Student: The target is a PqqD family protein from Knoellia: MKVQRRQDQVVDWLSRDGETIVLARRSIVRLSDVGAAVFALTERPVDIEDLARGLEAEFGPPGSGSALAATTDAVTELVRHGVVRRSE

The starting minibinder is: MSRAERIRALAREIAELAERRGAEDFYLRETPDGWELALNPDGPPERFSEESAERDFEILFEILERAEER

A model of the two together, with the target as the first chain:
Amino acid sequence: MKVQRRQDQVVDWLSRDGETIVLARRSIVRLSDVGAAVFALTERPVDIEDLARGLEAEFGPPGSGSALAATTDAVTELVRHGVVRRSE
Amino acid sequence: MSRAERIRALAREIAELAERRGAEDFYLRETPDGWELALNPDGPPERFSEESAERDFEILFEILERAEER
Repeated sequence: MKVQRRQDQVVDWLSRDGETIVLARRSIVRLSDVGAAVFALTERPVDIEDLARGLEAEFGPPGSGSALAATTDAVTELVRHGVVRRSE
Repeated sequence: MSRAERIRALAREIAELAERRGAEDFYLRETPDGWELALNPDGPPERFSEESAERDFEILFEILERAEER
């Protein structure tokens, strides 16, 4: 499974003072630090397992559960907002 | 001007810019814990704490202003 930023939906974004806000065509999303990392890492399609390794490297392992499960939850949140999509 | 008043003023500017972009379903509401904002009422609203709202709304205003200029 791959994850990619919805380039067709993202209009602009700005990071300032530890905050990242994304303007999509019909939504405004404030990203957490993990969400911002997902956003940055998914400019091109990335395997979800590779994404999980990248997030674990940046933030350390999650407090509970697996890194893949935590990454899947973060991706699900961004998919719900229309910022990223899953593919095959 | 108080922080709350500055935030409300920014919120009005944001609403005007969003409306010009065709965000007919724009929603911005003050809550006990801060603010809620949505461009799409069918999606989840974004939440902003009172502590971060002024900075976040300044960022959002800048994004919307840049998008209008294009």

All structures and binding effects here are computed predictions, not measurements.

Binder Ile59 rests against target Leu14, Arg16 and Ile21. Would I59P be preferred over the starting reference?

Tutor: No, the reference is predicted to bind better. The design has no reliable pose, probably because proline disrupts the binder's second helix.

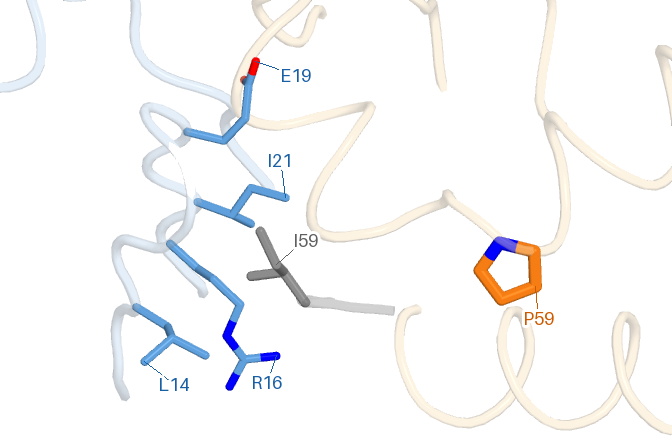
I59P on the earlier pose, near target Leu14, Arg16, Glu19 and Ile21, with the old side chain gray, the new orange and target residues blue. In every panel, a dashed line is a polar contact in that particular model; the text follows the consensus of the predictions, so the two can differ.

Student: Binder Ala23 has no steady contact, while Leu60 meets target Ile28 and Leu64 meets target Leu23. Do A23F, L60I and L64F compromise binding?

Tutor: No, they bring a predicted improvement and make the new reference. Ile60 adds target Ile21, Phe64 keeps target Leu23, and Phe23 grazes target Leu23 and Arg25. Fuller hydrophobic coverage may help, though no single edit can take the credit.

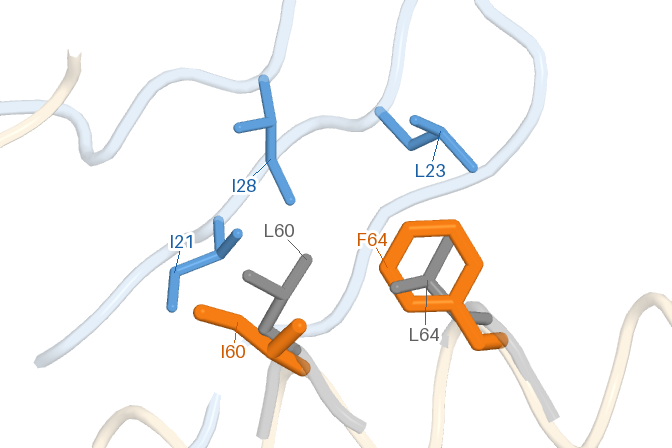
L60I and L64F with target Ile21, Leu23 and Ile28.

Student: Binder Arg47 brushes target Arg30, Ile60 covers target Ile21 and Ile28, and Ile63 covers target Trp13, Leu14, Ile21 and Leu23. Are R47P, I60K and I63V a gain or a loss?

Tutor: A large predicted loss, with no dependable pose. Proline in a strand, charge on a hydrophobic patch and a smaller side chain could each contribute.

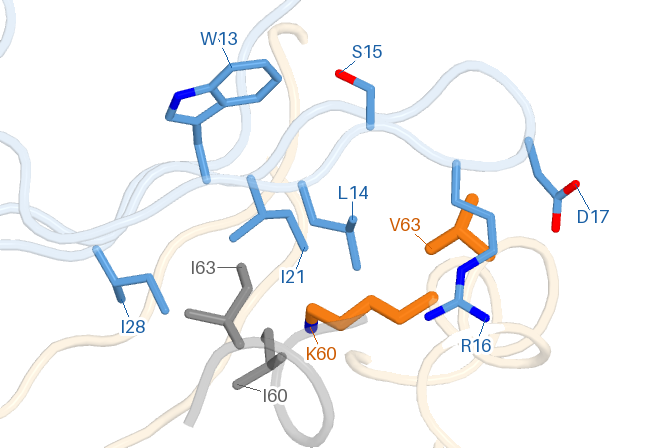
I63V and I60K on the earlier pose, near target Trp13, Leu14, Ile21 and Ile28.

Student: Binder Ser52 has no regular partner. S52E: good idea or bad?

Tutor: Neither, really. Predicted binding holds steady, so the reference stays. Glu52 forms a salt bridge with target Arg30, without evident benefit.

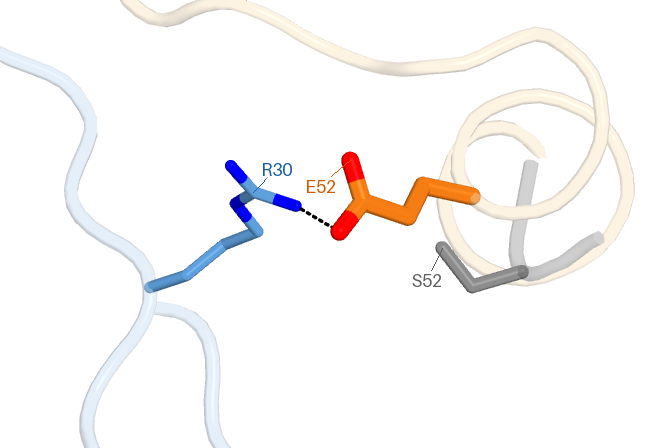
S52E with target Arg30.

Student: Binder Ile63 sits on target Trp13, Leu14, Ile21 and Leu23. Would I63L be preferred?

Tutor: Yes, it is predicted to bind better and becomes the reference. Leu63 keeps those partners and adds target Asp12, although binder Leu39 loses target Leu23. Leucine branches farther from the backbone, which may suit both the helix and this surface.

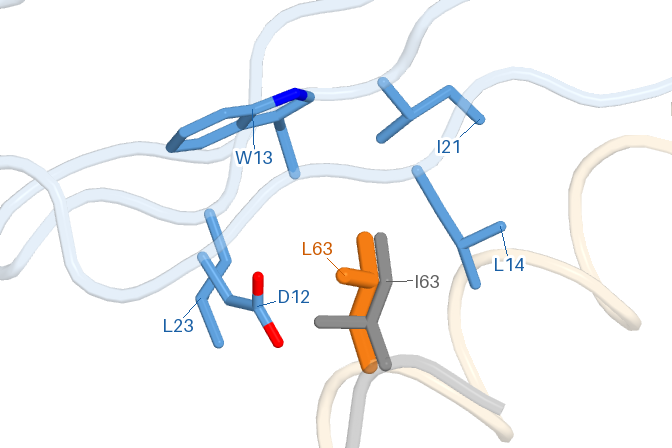
I63L with target Asp12, Trp13, Leu14, Ile21 and Leu23.

Student: Binder Phe48 lies against target Arg30, while Arg55 and Arg66 form salt bridges with target Glu19 and Asp12, respectively. Do F48Y, R55H and R66S compromise binding?

Tutor: Yes, severely, in the prediction. Tyr48 and His55 still touch those partners and Ser66 hydrogen-bonds to target Asp12, but both salt bridges vanish. Losing positive charge opposite these acids is a likely cause.

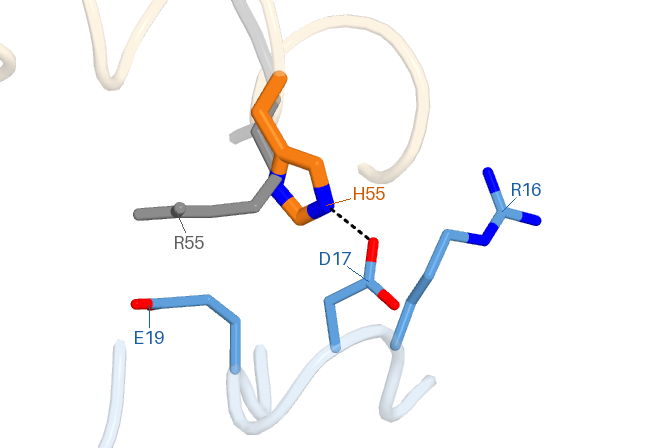
R55H with target Arg16, Asp17 and Glu19.

Student: Binder Leu39 touches target Arg26, Ser27 and Ile28. Binder Arg47 makes a backbone hydrogen bond to target Arg30, which Phe48 also contacts. Are L39Q, R47Y and F48D a gain or a loss?

Tutor: A large computed loss, and the pose shifts. Gln39 and Tyr47 hydrogen-bond to the target's Ile28 backbone and Arg30, respectively, but Asp48 finds no stable partner. Removing the ring beside that arginine may be part of the cost.

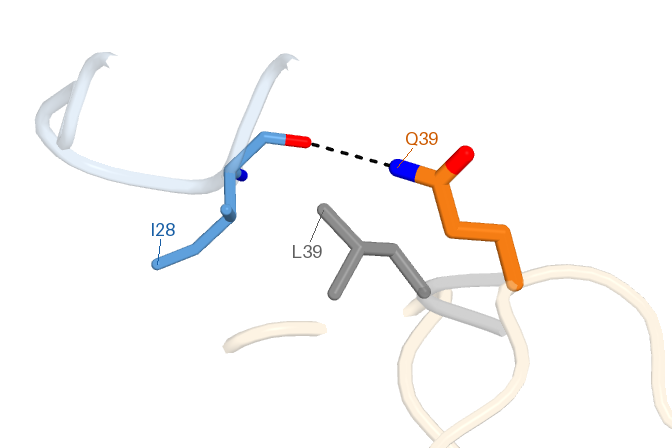
L39Q near target Ile28, with the old binder laid onto the new pose.

Student: Binder Gly43, in a loop, makes no lasting contact. G43A: good idea or bad?

Tutor: Neither; modelled binding is about level, and the edit is not kept. Ala43 only skims target Arg26, and binder Leu39 regains target Leu23. The position seems peripheral.

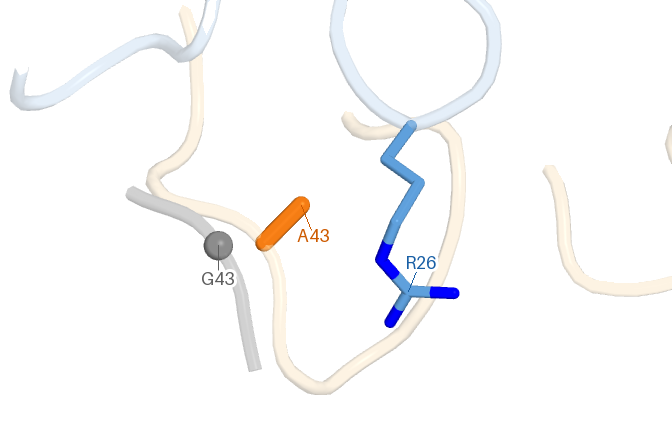
G43A with target Arg26.

Student: Binder Arg55 and Arg66 pair with target Glu19 and Asp12. Would a design with R55A and R66E be preferred?

Tutor: No, the reference is predicted to bind far better. No trustworthy pose emerges. Alanine cannot make a salt bridge and glutamate would face another acid, again suggesting that one or both arginines matter.

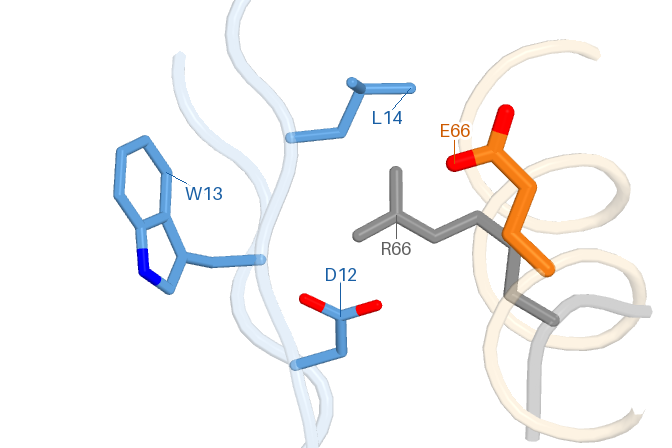
R66E with target Asp12, Trp13 and Leu14.

Student: Binder Phe23 lightly brushes target Ala24 and Arg25. Does F23D compromise binding?

Tutor: No, it is predicted to roughly match the reference, which stays. Asp23 has no steady contact, so the ring apparently contributes little in this design.

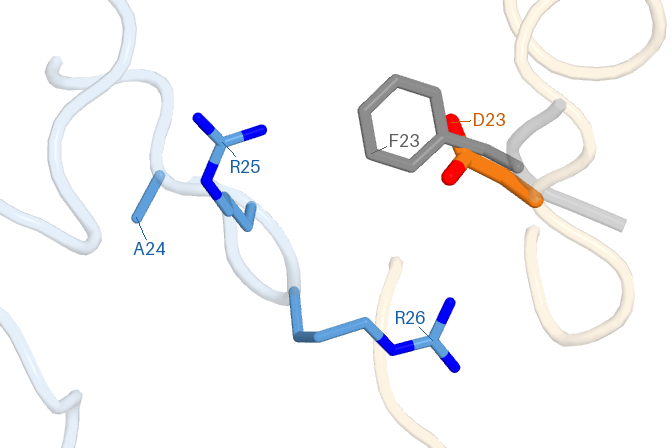
F23D with target Ala24, Arg25 and Arg26.

Student: Binder Glu46 lies along target Val29 and Arg30, and Ile59 along target Leu14, Arg16 and Ile21. Are E46K and I59T a gain or a loss?

Tutor: A heavy predicted loss, without a convincing pose. Lysine may repel target Arg30, and the smaller, polar threonine may cover the hydrophobic patch poorly. Their effects cannot be separated.

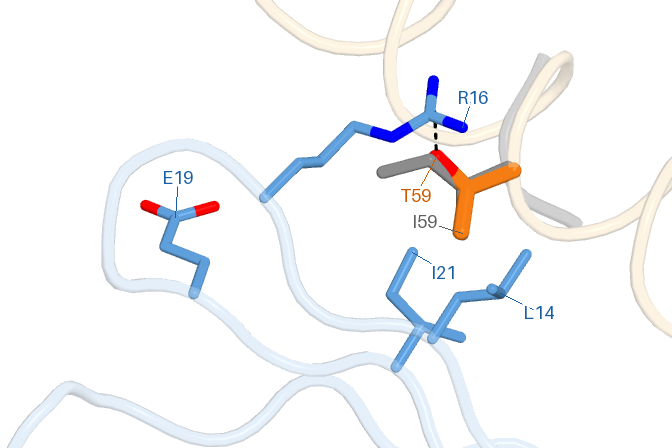
I59T on the earlier pose, near target Leu14, Arg16, Glu19 and Ile21.

Student: Binder Phe23 grazes target Ala24 and Arg25, Asp42 grazes target Arg26, and Glu62 touches target Leu14 while pairing with target Arg16. F23K, D42E and E62R: good idea or bad?

Tutor: Bad idea; predicted binding drops. Lys23 and Glu42 make little or no contact. Arg62 keeps target Leu14 but puts positive charge beside target Arg16. Repulsion may contribute, even though binder Glu58 takes over the salt bridge.

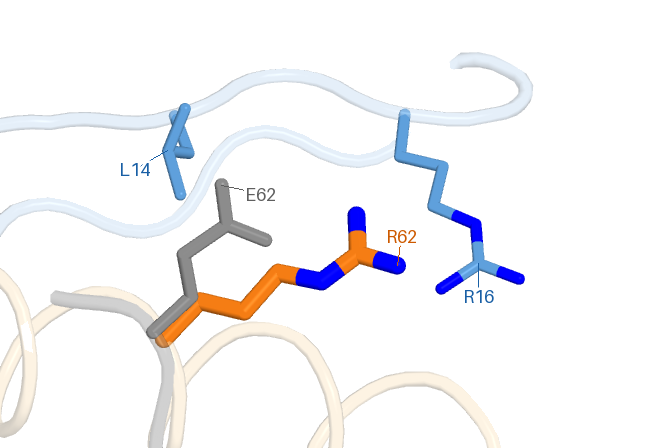
E62R with target Leu14 and Arg16.

Student: Binder Leu39 contacts target Arg26, Ser27 and Ile28, and Ser52 now just reaches target Arg30. Would L39V with S52E be preferred?

Tutor: Yes, it is predicted to bind far better, and both edits carry forward. Val39 keeps only target Ser27, Glu52 pairs with target Arg30, and binder Phe23 settles onto target Arg26 and Ser27. S52E alone is neutral in an earlier background, so the smaller valine may let the loops reseat, perhaps helped by the salt bridge.

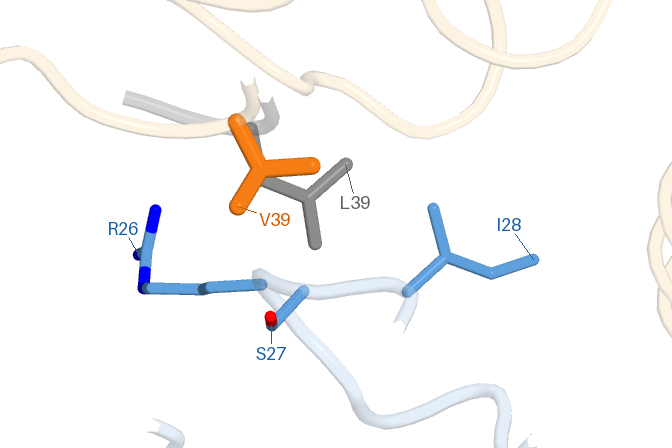
L39V near target Arg26, Ser27 and Ile28, with the old binder laid onto the new pose.

Student: Binder Leu63 spans target Asp12, Trp13, Leu14, Ile21 and Leu23. Does reverting it with L63I compromise binding?

Tutor: Yes, predicted binding falls sharply. Ile63 touches the same residues, so its partners don't explain the drop. Binder Phe23 leaves target Arg26 and Ser27, and binder Phe64 leaves target Ile28, suggesting that side-chain shape here affects seating elsewhere.

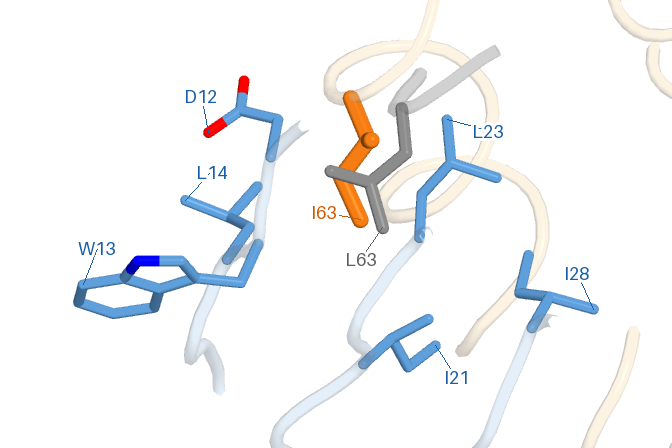
L63I with target Asp12, Trp13, Leu14, Ile21, Leu23 and Ile28.

Student: Binder Gly43 skims target Arg80, and Leu63 holds that same patch. Is G43A with L63I a gain or a loss?

Tutor: A large predicted loss. Ala43 brushes target Arg26, Ile63 loses target Asp12, and binder Phe23 shifts as before. Given each edit's result alone, isoleucine is the likelier cause.

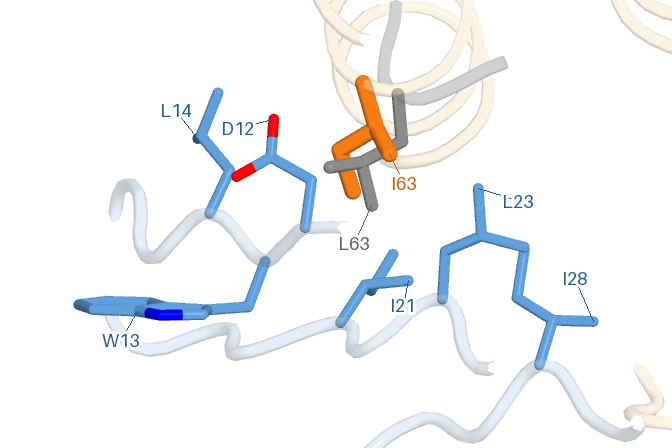
L63I beside target Asp12, Trp13, Leu14, Ile21, Leu23 and Ile28.

Student: Binder Leu37, on the second strand, leans on target Ile28. L37V: good idea or bad?

Tutor: Good idea; predicted affinity rises, making this the reference. Val37 has no steady contact, but binder Phe26 now reaches target Ile28, and binder Val39 forms a backbone-to-backbone hydrogen bond with it. Trimming the side chain may make room for its neighbours.

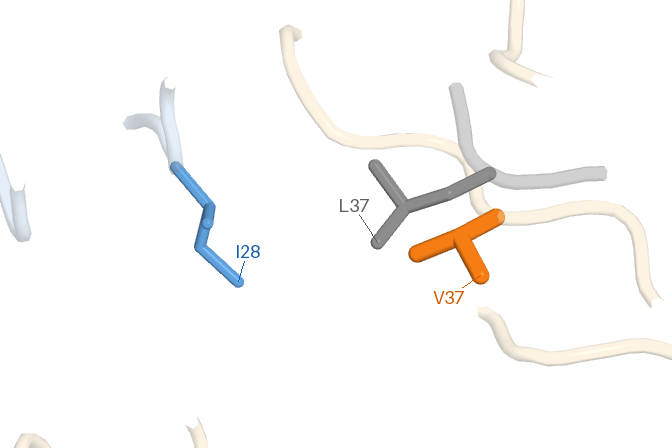
L37V with target Ile28.

Student: Binder Glu46 now forms a salt bridge with target Arg30. Would E46I be preferred?

Tutor: No, the reference is expected to bind far better. Ile46 contacts target Ile28, Val29 and Arg30, but the bridge is gone, and binder Phe23 and Phe26 lose contacts. The added hydrophobic surface apparently cannot make up for that.

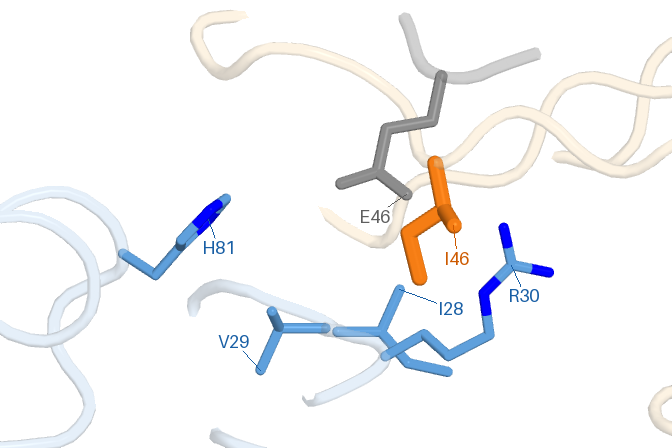
E46I with target Ile28, Val29, Arg30 and His81.

Student: Binder Phe26 touches target Ile28, and Leu63 covers the patch around target Leu14 and Ile21. Do F26V and L63N compromise binding?

Tutor: Yes, greatly, by prediction, and the pose becomes uncertain. Polar asparagine probably suits that patch badly, and valine may fall short of target Ile28.

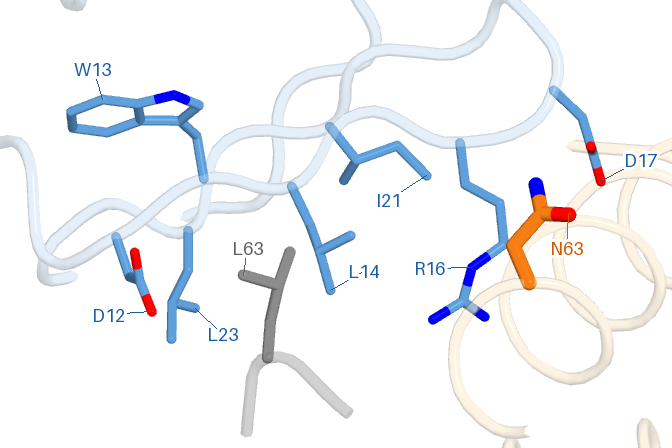
L63N on the earlier pose, near target Trp13, Leu14, Ile21 and Leu23.

Student: Binder Arg21 grazes target Val11 and Leu23, Phe23 covers target Leu23 and Arg25 through Ser27, and Leu63 holds its usual patch. Are R21A, F23I and L63I a gain or a loss?

Tutor: A large modelled loss. Ala21 and Ile23 make no steady contact, Ile63 loses target Asp12, and binder Val39 loses its backbone bond. L63I is costly alone, so the other edits' share is unclear.

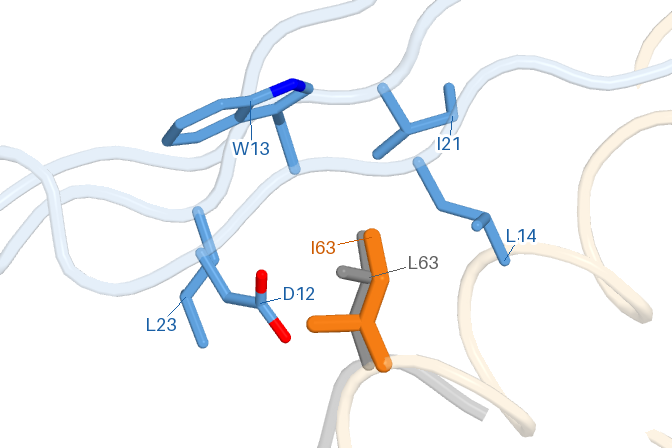
L63I with target Asp12, Trp13, Leu14, Ile21 and Leu23.

Student: Which design is best overall?

Tutor: The one carrying A23F, L37V, L39V, S52E, L60I, I63L and L64F. It has a confidently modelled interface and is predicted to bind far better than the start.

Its sequence is: MSRAERIRALAREIAELAERRGFEDFYLRETPDGWEVAVNPDGPPERFSEEEAERDFEIIFELFERAEER

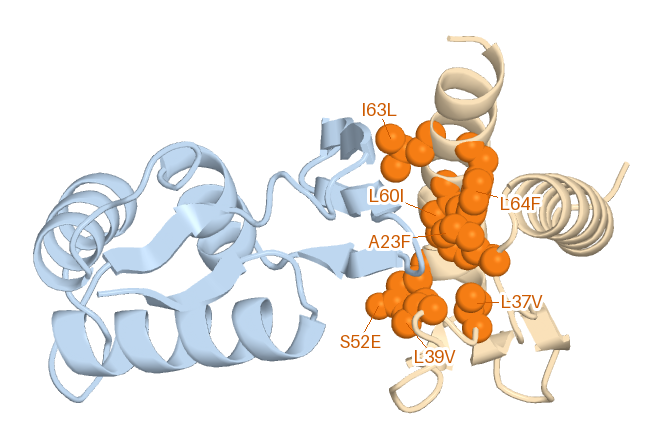
The final complex, with the target pale blue, the binder pale orange and side chains that differ from the start as orange spheres.

Student: What does this target want from a binder?

Tutor: The predictions favor a hydrophobic helix face, with binder Ile59, Ile60, Leu63 and Phe64 covering target Trp13, Leu14, Ile21, Leu23 and Ile28. Shape counts: leucine is preferred to isoleucine at binder position 63.

Around that patch, they favor complementary charges. Binder Arg55 and Arg66 face target Glu19 and Asp12, binder Glu62 faces target Arg16, and binder Glu46, Glu52 and Asp56 join the Phe48 ring around target Arg30. Compact valines at binder positions 37 and 39 appear to let its Phe23, Phe26 and backbone engage the target from Arg25 to Ile28.

They disfavor proline in the contact helix and trading the Glu46 salt bridge for hydrophobic contact. Less certainly, since those edits come in groups, they also disfavor polar residues on the hydrophobic face and removing or reversing the surrounding charges.